# A nanobody on a PqqD-family protein: reading the interface edit by edit

## The surface under the binder

The surface covered here has two kinds of ground. One side is a strand lined with greasy side chains, leading into a short loop. The other is a pair of helices that mix oily residues with acids and a lysine. The target is a PqqD family protein from Halomonas, a family best known for a small peptide-binding protein in the biosynthesis of the cofactor PQQ. The binder is a nanobody, a single antibody domain that reaches its target mostly through three loops, CDR1 to CDR3.

Every structure and every outcome below is a computational model's prediction, not a laboratory observation. Whether any of these designs really binds is unknown.

Target: MMINSGSIVRRNPVIIAAGVDEEIVMMSSDCGQYFGLSSVAAHIWRLMEEPVRIDTLVELLCEHYDIDPASCEADTLDFAKKMLDAGLFEEINY

Starting nanobody: QVQLQESGGGLVQAGGSLRLSCKASGITLSDSLVTWYRQAPGKERELVALIFDGGFTYTVDSVKGRFTISRDNVQNTVYLEMNNLKPEDTAVYYCNAFAFGRFRDYWGQGTQVTVSS

Predicted structure:
Amino acid sequence: MMINSGSIVRRNPVIIAAGVDEEIVMMSSDCGQYFGLSSVAAHIWRLMEEPVRIDTLVELLCEHYDIDPASCEADTLDFAKKMLDAGLFEEINY
Amino acid sequence: QVQLQESGGGLVQAGGSLRLSCKASGITLSDSLVTWYRQAPGKERELVALIFDGGFTYTVDSVKGRFTISRDNVQNTVYLEMNNLKPEDTAVYYCNAFAFGRFRDYWGQGTQVTVSS
């Protein structure tokens, strides 16, 4: 699935998650396994409490982490694509 | 300088096993999203498995139950254990690391896996 900076993504609703200190503890309702996100991955998850456009996510991440703008969009898109492929994110088509 | 070095590929009979390694220098894989991709001749590169910094793992349906991704933080190495290999698993396997501390992807050069029938 191809996405771009105008795409809207959200947390996949089949993922049940809760914050524990600075980490996110997650369970997929499909398999019942527990796993965690920490560091930047947990921060990105928290930014997605509501559906978000990729370009907005790019803006937030690049500003917060002081990332080189030339590489930031490409890296954010690649990350989002991995999350979609892994079933942690879901694309919304309105 | 960041480097990812894949190893462990080779020729194996169908039903056999291989363990691929991705050793990193210049970044810490326990603070990275590490992904194994593969690319067969004439096909697009496809995701095979990934492991998050917190230990979440994912494998695609076509290899689920046969491939296992894991990480050794002391050795700064991620593994892909491949069991019950099939000819359709033949591909160049690539290690990718998204280093959260740098917010950037790094790629290895790939290792060939060939499964004969």

Residues are numbered sequentially along each chain as shown, not by an antibody numbering scheme.

In the starting model, CDR2 covers the strand side. The binder's Phe52 rests against the target's Leu37, Met83 and Leu88, Phe56 touches Phe35 and Leu88, Asp53 hydrogen-bonds to Ser38, and Tyr58 reaches Asp85 and Ala86. CDR3 covers the helices: Phe100 and Phe103 both meet Val40, while Asp105 pairs with Lys82 but also sits near the acids Asp75 and Asp78. Leu33, in CDR1, lies on Phe79 and Lys82. This design is the first running best.

## CDR2 on the strand, CDR3 on the helices

The first variant carries F56E, in CDR2. It underperforms the starting design in silico by a wide margin. Phe56 lies against the target's Phe35 and Leu88, two hydrophobic side chains. With Glu56 the model no longer settles on a reliable placement, so there are no new contacts to read. A likely reason is that a charged side chain is poorly suited to a spot lined by greasy ones. The starting design stays the running best.

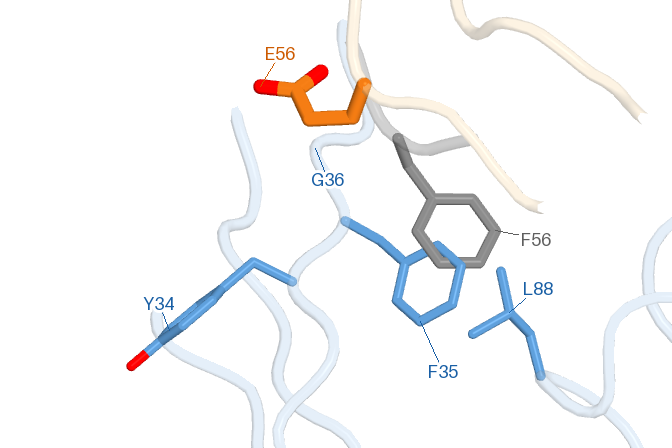
Close-up of F56E, with the old side chain gray, the new one orange, and the target's Tyr34, Phe35, Gly36 and Leu88 blue. These views use one predicted model apiece and draw its polar contacts as dashes; the text counts only contacts that most of the models share.

The next variant combines D53S in CDR2 with F103L in CDR3. It underperforms in silico, and the starting design is kept. Asp53 hydrogen-bonds to the target's Ser38, while Phe103 is surrounded by Val40, Leu61, Ile67, Asp75 and Thr76. Neither replacement has a trustworthy predicted position. One edit removes a charge and the other an aromatic ring, and because they come together, the loss cannot be assigned to either.

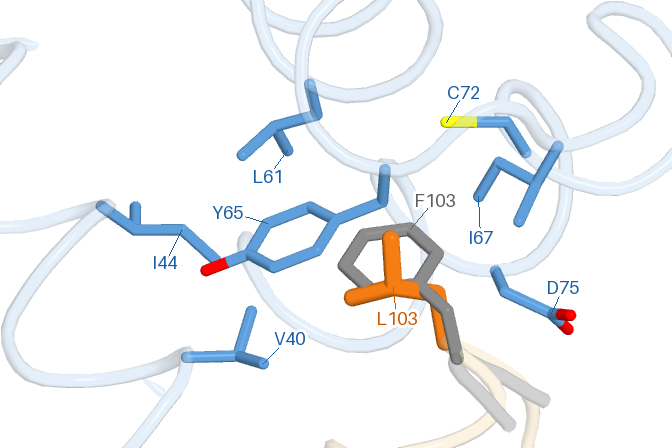
Close-up of F103L, with the target's Val40, Ile44, Leu61, Tyr65, Ile67, Cys72 and Asp75.

F52Q changes the CDR2 residue that sits among the target's Leu37, Met83 and Leu88. This variant underperforms by a large margin in silico, and the running best is unchanged. Glutamine is polar, and the neighbors it would meet are all hydrophobic, which probably accounts for the fall. The model gives no dependable pose to show where Gln52 would go.

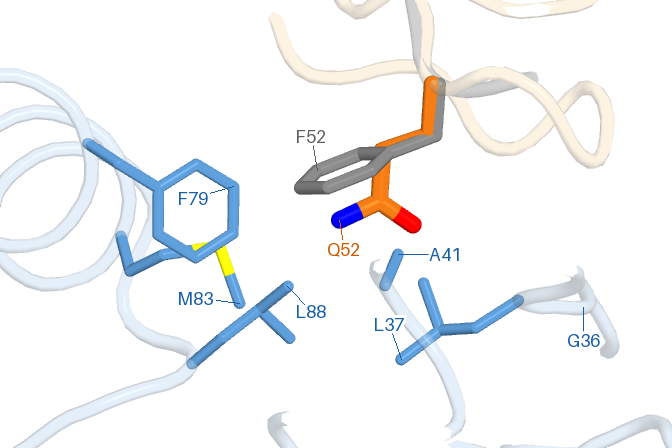
Close-up of F52Q, laid onto the earlier design's pose, with the target's Gly36, Leu37, Ala41, Phe79, Met83 and Leu88.

Two edits arrive together in the next variant: G54T in CDR2 and R104H in CDR3. It outperforms the starting design in silico, and both edits are carried forward. Gly54 has little contact with the target's Gly36; Thr54 hydrogen-bonds to the backbone of Gly36 and also touches Leu37. Arg104 makes only slight contact with Asp75, whereas His104 hydrogen-bonds to it and lies against it. Nearby, Phe52 now reaches Phe35, and Phe56 gains Tyr34 and Gly36. The new contacts agree with the gain, but the pairing hides how much each edit contributes.

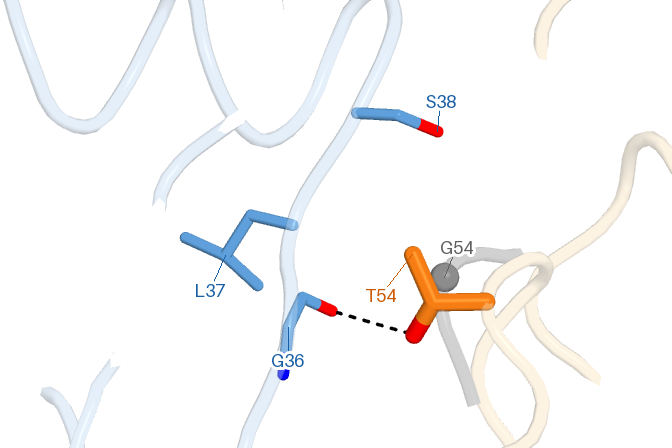
Close-up of G54T, with the target's Gly36, Leu37 and Ser38.

## Along CDR2

Y58F, near the end of CDR2, removes a single hydroxyl group. The variant underperforms the running best in silico and is set aside. Tyr58 touches the target's Phe35 and Ala86, and its side chain hydrogen-bonds to the backbone of Asp85. Phe58 still lies against Asp85 and Ala86, but the hydrogen bond is gone and so is the contact with Phe35. Since the ring itself remains, the lost hydroxyl is the likeliest cause.

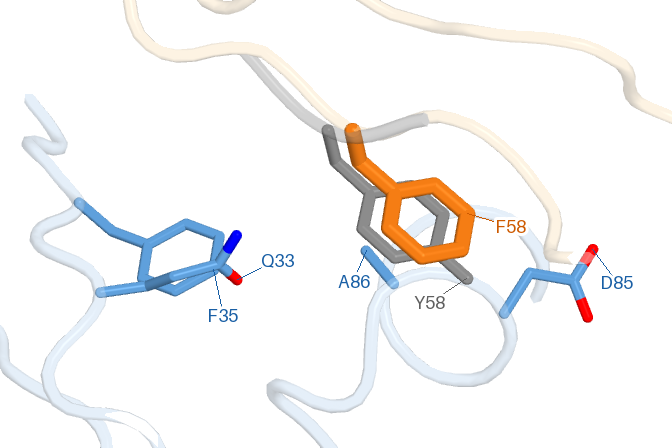
Close-up of Y58F, with the target's Gln33, Phe35, Asp85 and Ala86.

F56S returns to position 56, this time with a small polar residue. The variant outperforms the running best in silico, and Ser56 is carried forward. Phe56 spreads over the target's Tyr34, Phe35 and Gly36. Ser56 keeps only the contact with Phe35 but adds a side-chain hydrogen bond to the backbone of Gly36. That bond may repay the lost surface. Unlike the glutamate tried here earlier, serine brings no charge. In CDR3, Phe100 exchanges Ala41 for Ser39 and Phe103 gains Tyr65.

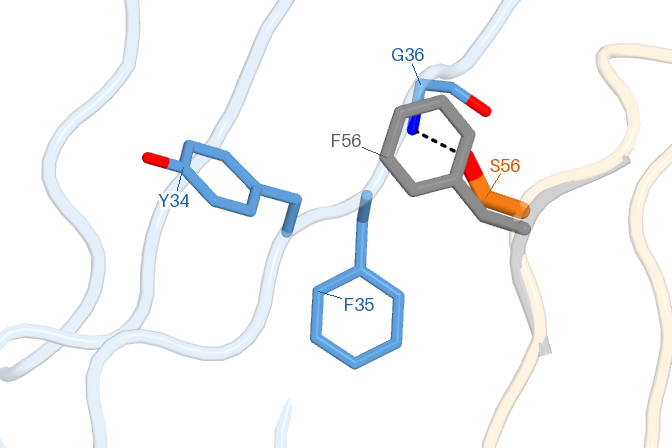
Close-up of F56S, with the target's Tyr34, Phe35 and Gly36.

T54N alters one of the residues carried forward. The variant underperforms in silico, so Thr54 stays. Thr54 hydrogen-bonds to the backbone of the target's Gly36 and rests on Gly36 and Leu37. Asn54 bonds instead to the side chain of Glu23 and gives up Leu37. Around it, Phe52 loses Phe35, and Tyr58 loses its hydrogen bond to the backbone of Asp85. The new bond to Glu23 seems not to make up for the contacts given up.

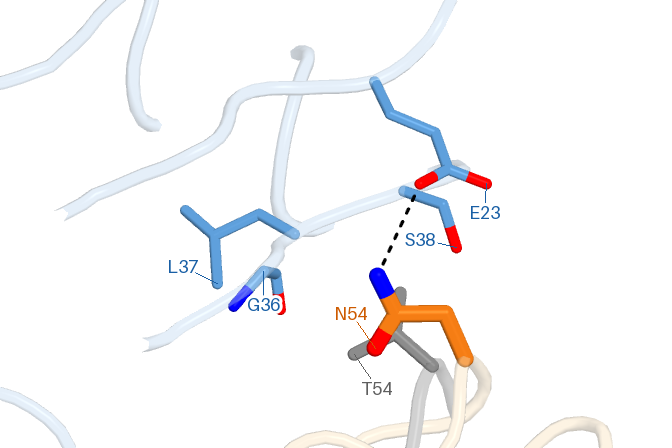
Close-up of T54N, with the target's Glu23, Gly36, Leu37 and Ser38.

F52W keeps position 52 aromatic but makes it larger. The variant underperforms by a large margin in silico, and Phe52 remains. In the running best, Phe52 is bordered by the target's Phe35, Leu37, Met83 and Leu88. Tryptophan is hydrophobic too, so greasiness alone cannot be what the position asks for; its extra bulk is the probable obstacle. The predicted pose is too uncertain to confirm this.

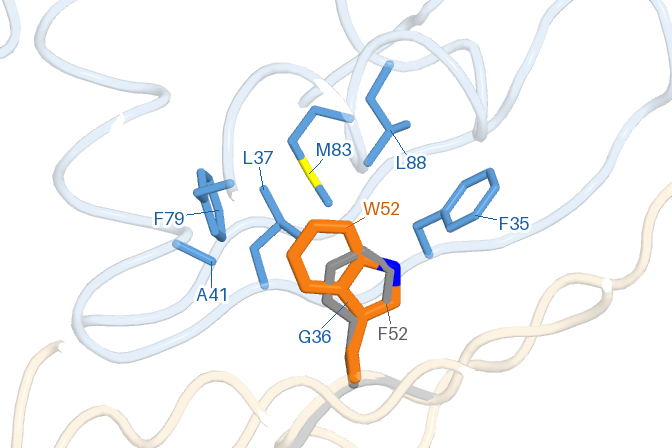
Close-up of F52W, laid onto the earlier design's pose, with the target's Phe35, Gly36, Leu37, Ala41, Phe79, Met83 and Leu88.

## The loop tips and CDR1

F100W makes the same exchange in CDR3, where Phe100 meets the target's Ser39 and Val40. This variant also underperforms by a large margin in silico, and the running best holds. No reliable arrangement is predicted for Trp100. Size is again the plainest difference between the two side chains, so a limit on bulk is a reasonable guess.

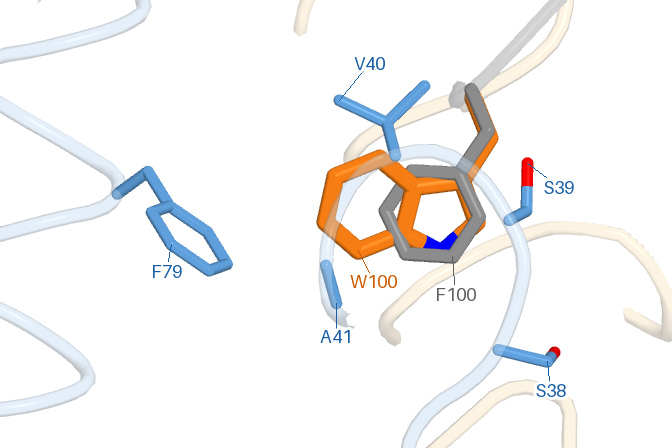
Close-up of F100W, with the target's Ser38, Ser39, Val40, Ala41 and Phe79.

D53N swaps the acid in CDR2 for its neutral counterpart of nearly the same size. The variant underperforms in silico, again by a large margin, and Asp53 is retained. Asp53 hydrogen-bonds to the target's Ser38. Asparagine can also form hydrogen bonds, so the negative charge appears to matter here. Without a confident pose for Asn53, the contacts do not show why.

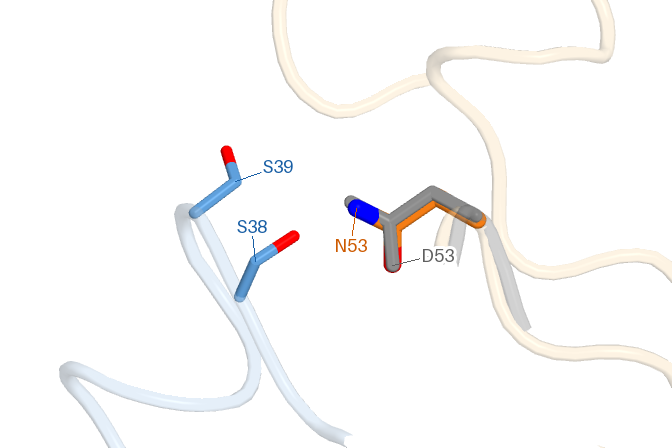
Close-up of D53N, laid onto the earlier design's pose, with the target's Ser38 and Ser39.

Y58N replaces the CDR2 tyrosine with a shorter polar residue. It underperforms the running best by a wide margin in silico, and Tyr58 stays. The tyrosine touches the target's Phe35, Asp85 and Ala86 while hydrogen-bonding to the backbone of Asp85. Asparagine is able to hydrogen-bond but has no ring to cover that surface, which probably explains the drop. The model offers no firm position for it.

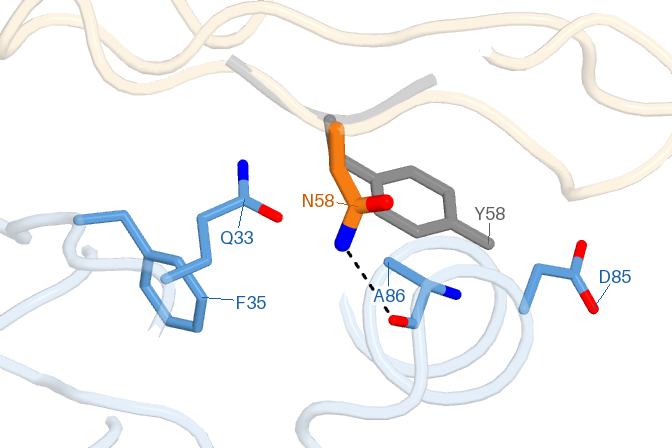
Close-up of Y58N, with the target's Gln33, Phe35, Asp85 and Ala86.

L33Q moves to CDR1, where Leu33 lies on the target's Phe79 and Lys82. The variant underperforms by a large margin in silico, leaving the running best in place. Glutamine is polar, a likely poor match for Phe79. Where Gln33 would sit is not predicted with any confidence.

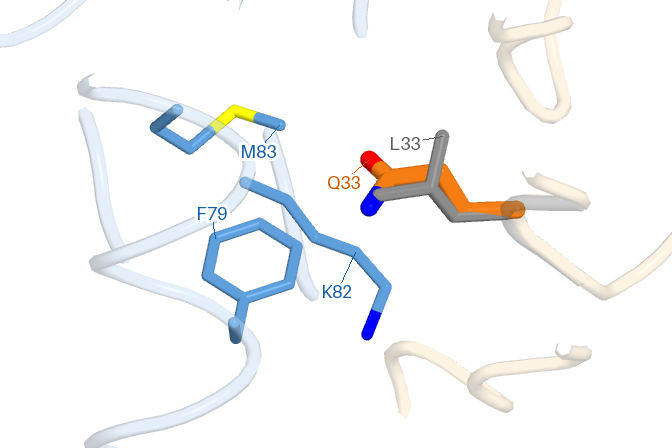
Close-up of L33Q, laid onto the earlier design's pose, with the target's Phe79, Lys82 and Met83.

S56I puts a hydrophobic side chain back at position 56. It underperforms in silico by a large margin, and Ser56 is kept. Ser56 touches the target's Phe35 and hydrogen-bonds to the backbone of Gly36, a bond that isoleucine's side chain cannot make. Yet the original Phe56 had no such bond either, so its loss may not explain the whole fall, and the uncertain pose adds nothing further.

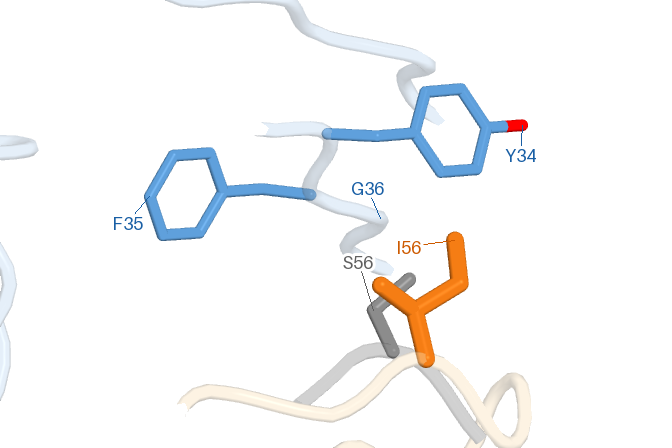
Close-up of S56I, with the target's Tyr34, Phe35 and Gly36.

T35L, in CDR1, enlarges a residue that has only marginal contact with the target's Lys82. The variant performs about level with the running best in silico, and the edit is not carried forward. Leu35 does lie against Lys82. Meanwhile Phe100 trades Ser39 for Ala41, Phe103 loses Tyr65, and the backbone of Asp105 loses its hydrogen bond to Asp75. The gains and losses may simply offset each other.

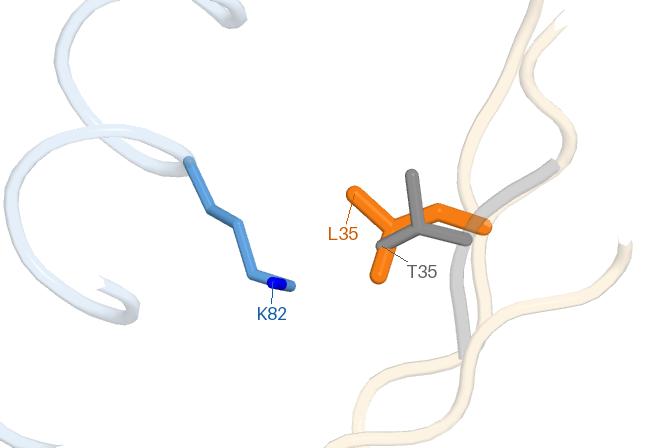
Close-up of T35L, with the target's Lys82.

## CDR3 beside the acids and the lysine

Y58T in CDR2 is paired with H104L in CDR3. The variant underperforms the running best by a large margin in silico, and neither edit is kept. Thr58 touches only the target's Ala86, without the tyrosine's reach to Phe35 and Asp85 or its hydrogen bond. Leu104 loses His104's hydrogen bond to Asp75 and most of the contact there. Both changes remove interactions, and this variant cannot divide the blame between them.

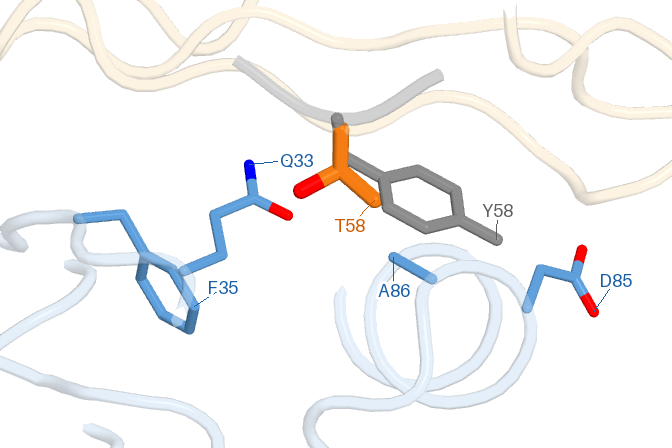
Close-up of Y58T, with the target's Gln33, Phe35, Asp85 and Ala86.

D105Y replaces a CDR3 acid with a large aromatic residue. It underperforms by a wide margin in silico, and Asp105 remains for now. Asp105 forms a salt bridge with the target's Lys82 and a backbone hydrogen bond to Asp75, but it also lies close to Asp78, which carries the same charge. Tyr105 touches Asp75, Asp78 and Lys82 and hydrogen-bonds to the backbone of Phe79. In exchange, the salt bridge and the backbone bond disappear, Leu33 loses Lys82, and His104 no longer rests on Asp75. The larger side chain probably disturbs its neighbors.

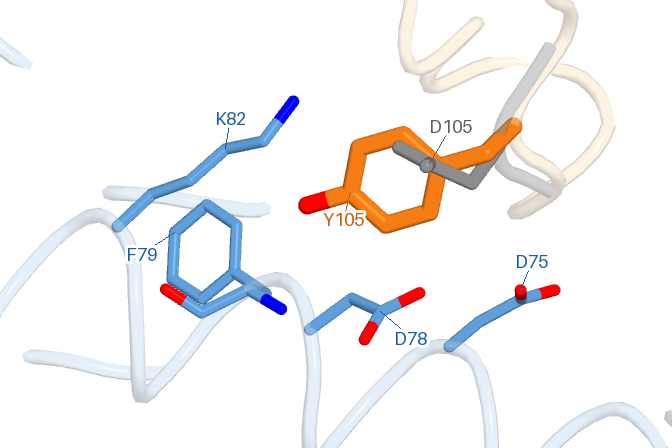
Close-up of D105Y, with the target's Asp75, Asp78, Phe79 and Lys82.

F52L and T54E together change two neighboring parts of CDR2. The variant underperforms by a large margin in silico, and the running best is unchanged. Leu52 touches only the target's Leu37, losing Phe35, Met83 and Leu88. Glu54 keeps Gly36 but loses the hydrogen bond to its backbone, and it comes near Glu23, another negative charge. A smaller side chain at 52 and repulsion at 54 could both contribute; their shares are unknown.

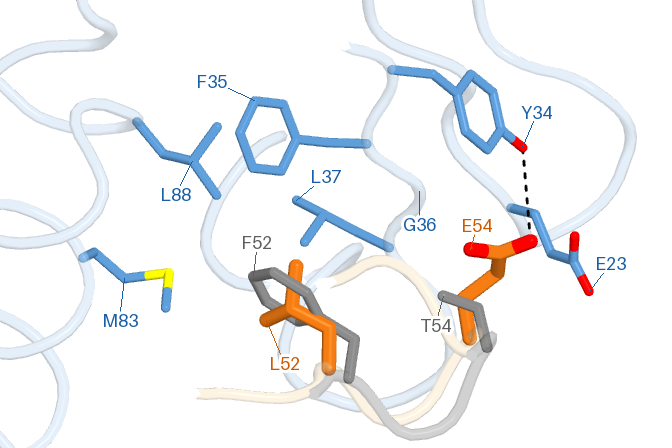
Close-up of F52L and T54E, with the target's Glu23, Tyr34, Phe35, Gly36, Leu37, Met83 and Leu88.

F103M tests the CDR3 phenylalanine on its own. The variant underperforms by a large margin in silico, and Phe103 stays. Phe103 is enclosed by the target's Val40, Leu61, Tyr65, Ile67, Cys72 and Asp75. Methionine is also hydrophobic, but it is flexible and lacks a ring, so the flat aromatic shape may be what counts. Its predicted placement is not reliable enough to say more.

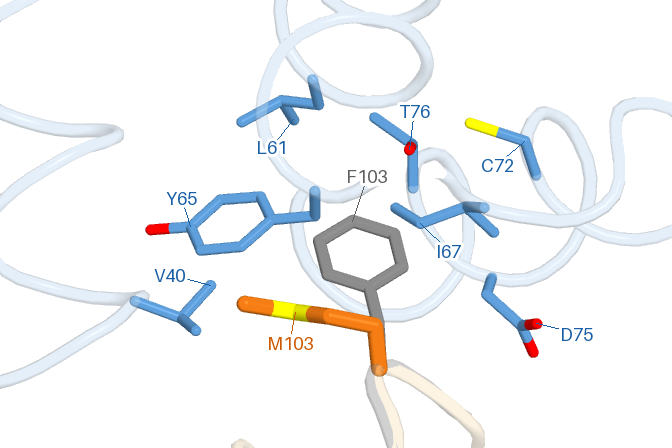
Close-up of F103M, laid onto the earlier design's pose, with the target's Val40, Leu61, Tyr65, Ile67, Cys72, Asp75 and Thr76.

D105N removes the charge at position 105 while nearly preserving the side chain's size. The variant outperforms the running best in silico and takes its place. Asn105 keeps the backbone hydrogen bond to the target's Asp75, and its side chain hydrogen-bonds to both Asp75 and Lys82. The salt bridge to Lys82 is given up, but so is the like charge near Asp78, and that relief is a plausible source of the gain. Tyr37 and Leu47, both in the framework, now touch Lys82. Phe98 exchanges Asp75 for Val40, and Tyr58 loses Phe35.

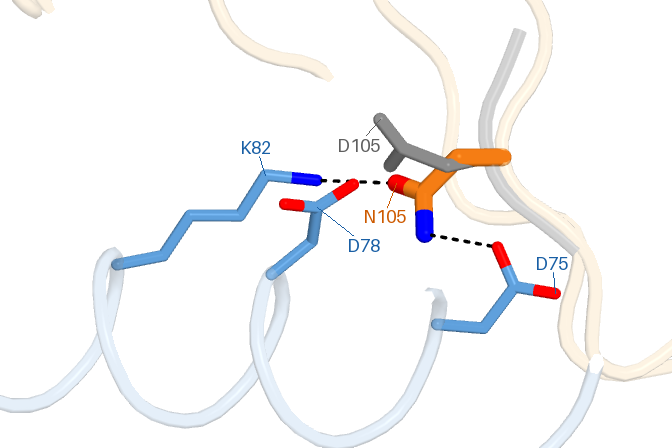
Close-up of D105N, with the target's Asp75, Asp78 and Lys82.

## The whole interface

The overall best is this last running best. It differs from the starting design by G54T, F56S, R104H and D105N, and it outperforms that design by a large margin in silico.

Final nanobody: QVQLQESGGGLVQAGGSLRLSCKASGITLSDSLVTWYRQAPGKERELVALIFDTGSTYTVDSVKGRFTISRDNVQNTVYLEMNNLKPEDTAVYYCNAFAFGRFHNYWGQGTQVTVSS

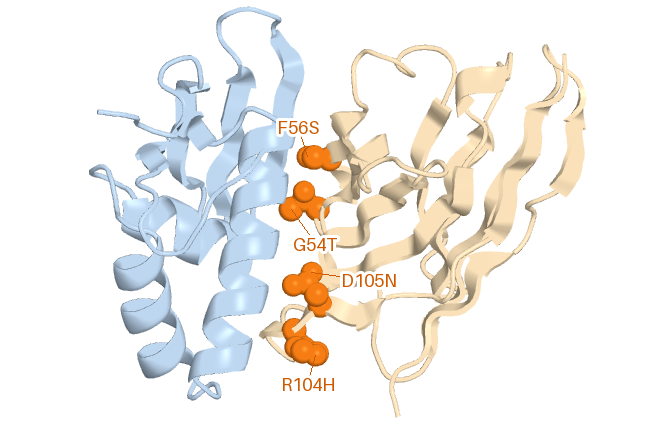
The whole final complex, with the target pale blue, the binder pale orange, and the side chains that differ from the start shown as orange spheres.

## What this target wants from a binder

The predictions favor phenylalanine at the hydrophobic anchor points. At 52, against the target's Phe35, Leu37, Met83 and Leu88, polar glutamine and larger tryptophan both fare far worse, as does smaller leucine, though that came with a second edit. At 103, methionine alone fails badly, and leucine does worse as part of a pair. At 100, only tryptophan was tried, and it does far worse. Leu33 likewise appears to need its hydrophobic character over Phe79.

Along the strand, the predictions favor small, uncharged side chains that can hydrogen-bond to the backbone of Gly36: threonine at 54 and serine at 56. Glutamate is best avoided at 56, and probably at 54, where Glu23 is near. Tyr58 seems to need both its ring and its hydroxyl. Asp53, opposite Ser38, is better left as an acid.

Beside the helix acids, the predictions favor a neutral residue that can hydrogen-bond. Asparagine at 105 engages Asp75 and Lys82 without adding negative charge near Asp78, but losing the charge is not enough, since bulky tyrosine does far worse. Histidine at 104 has good contacts with Asp75, though it was only ever tested alongside other edits, so its own value remains unsettled.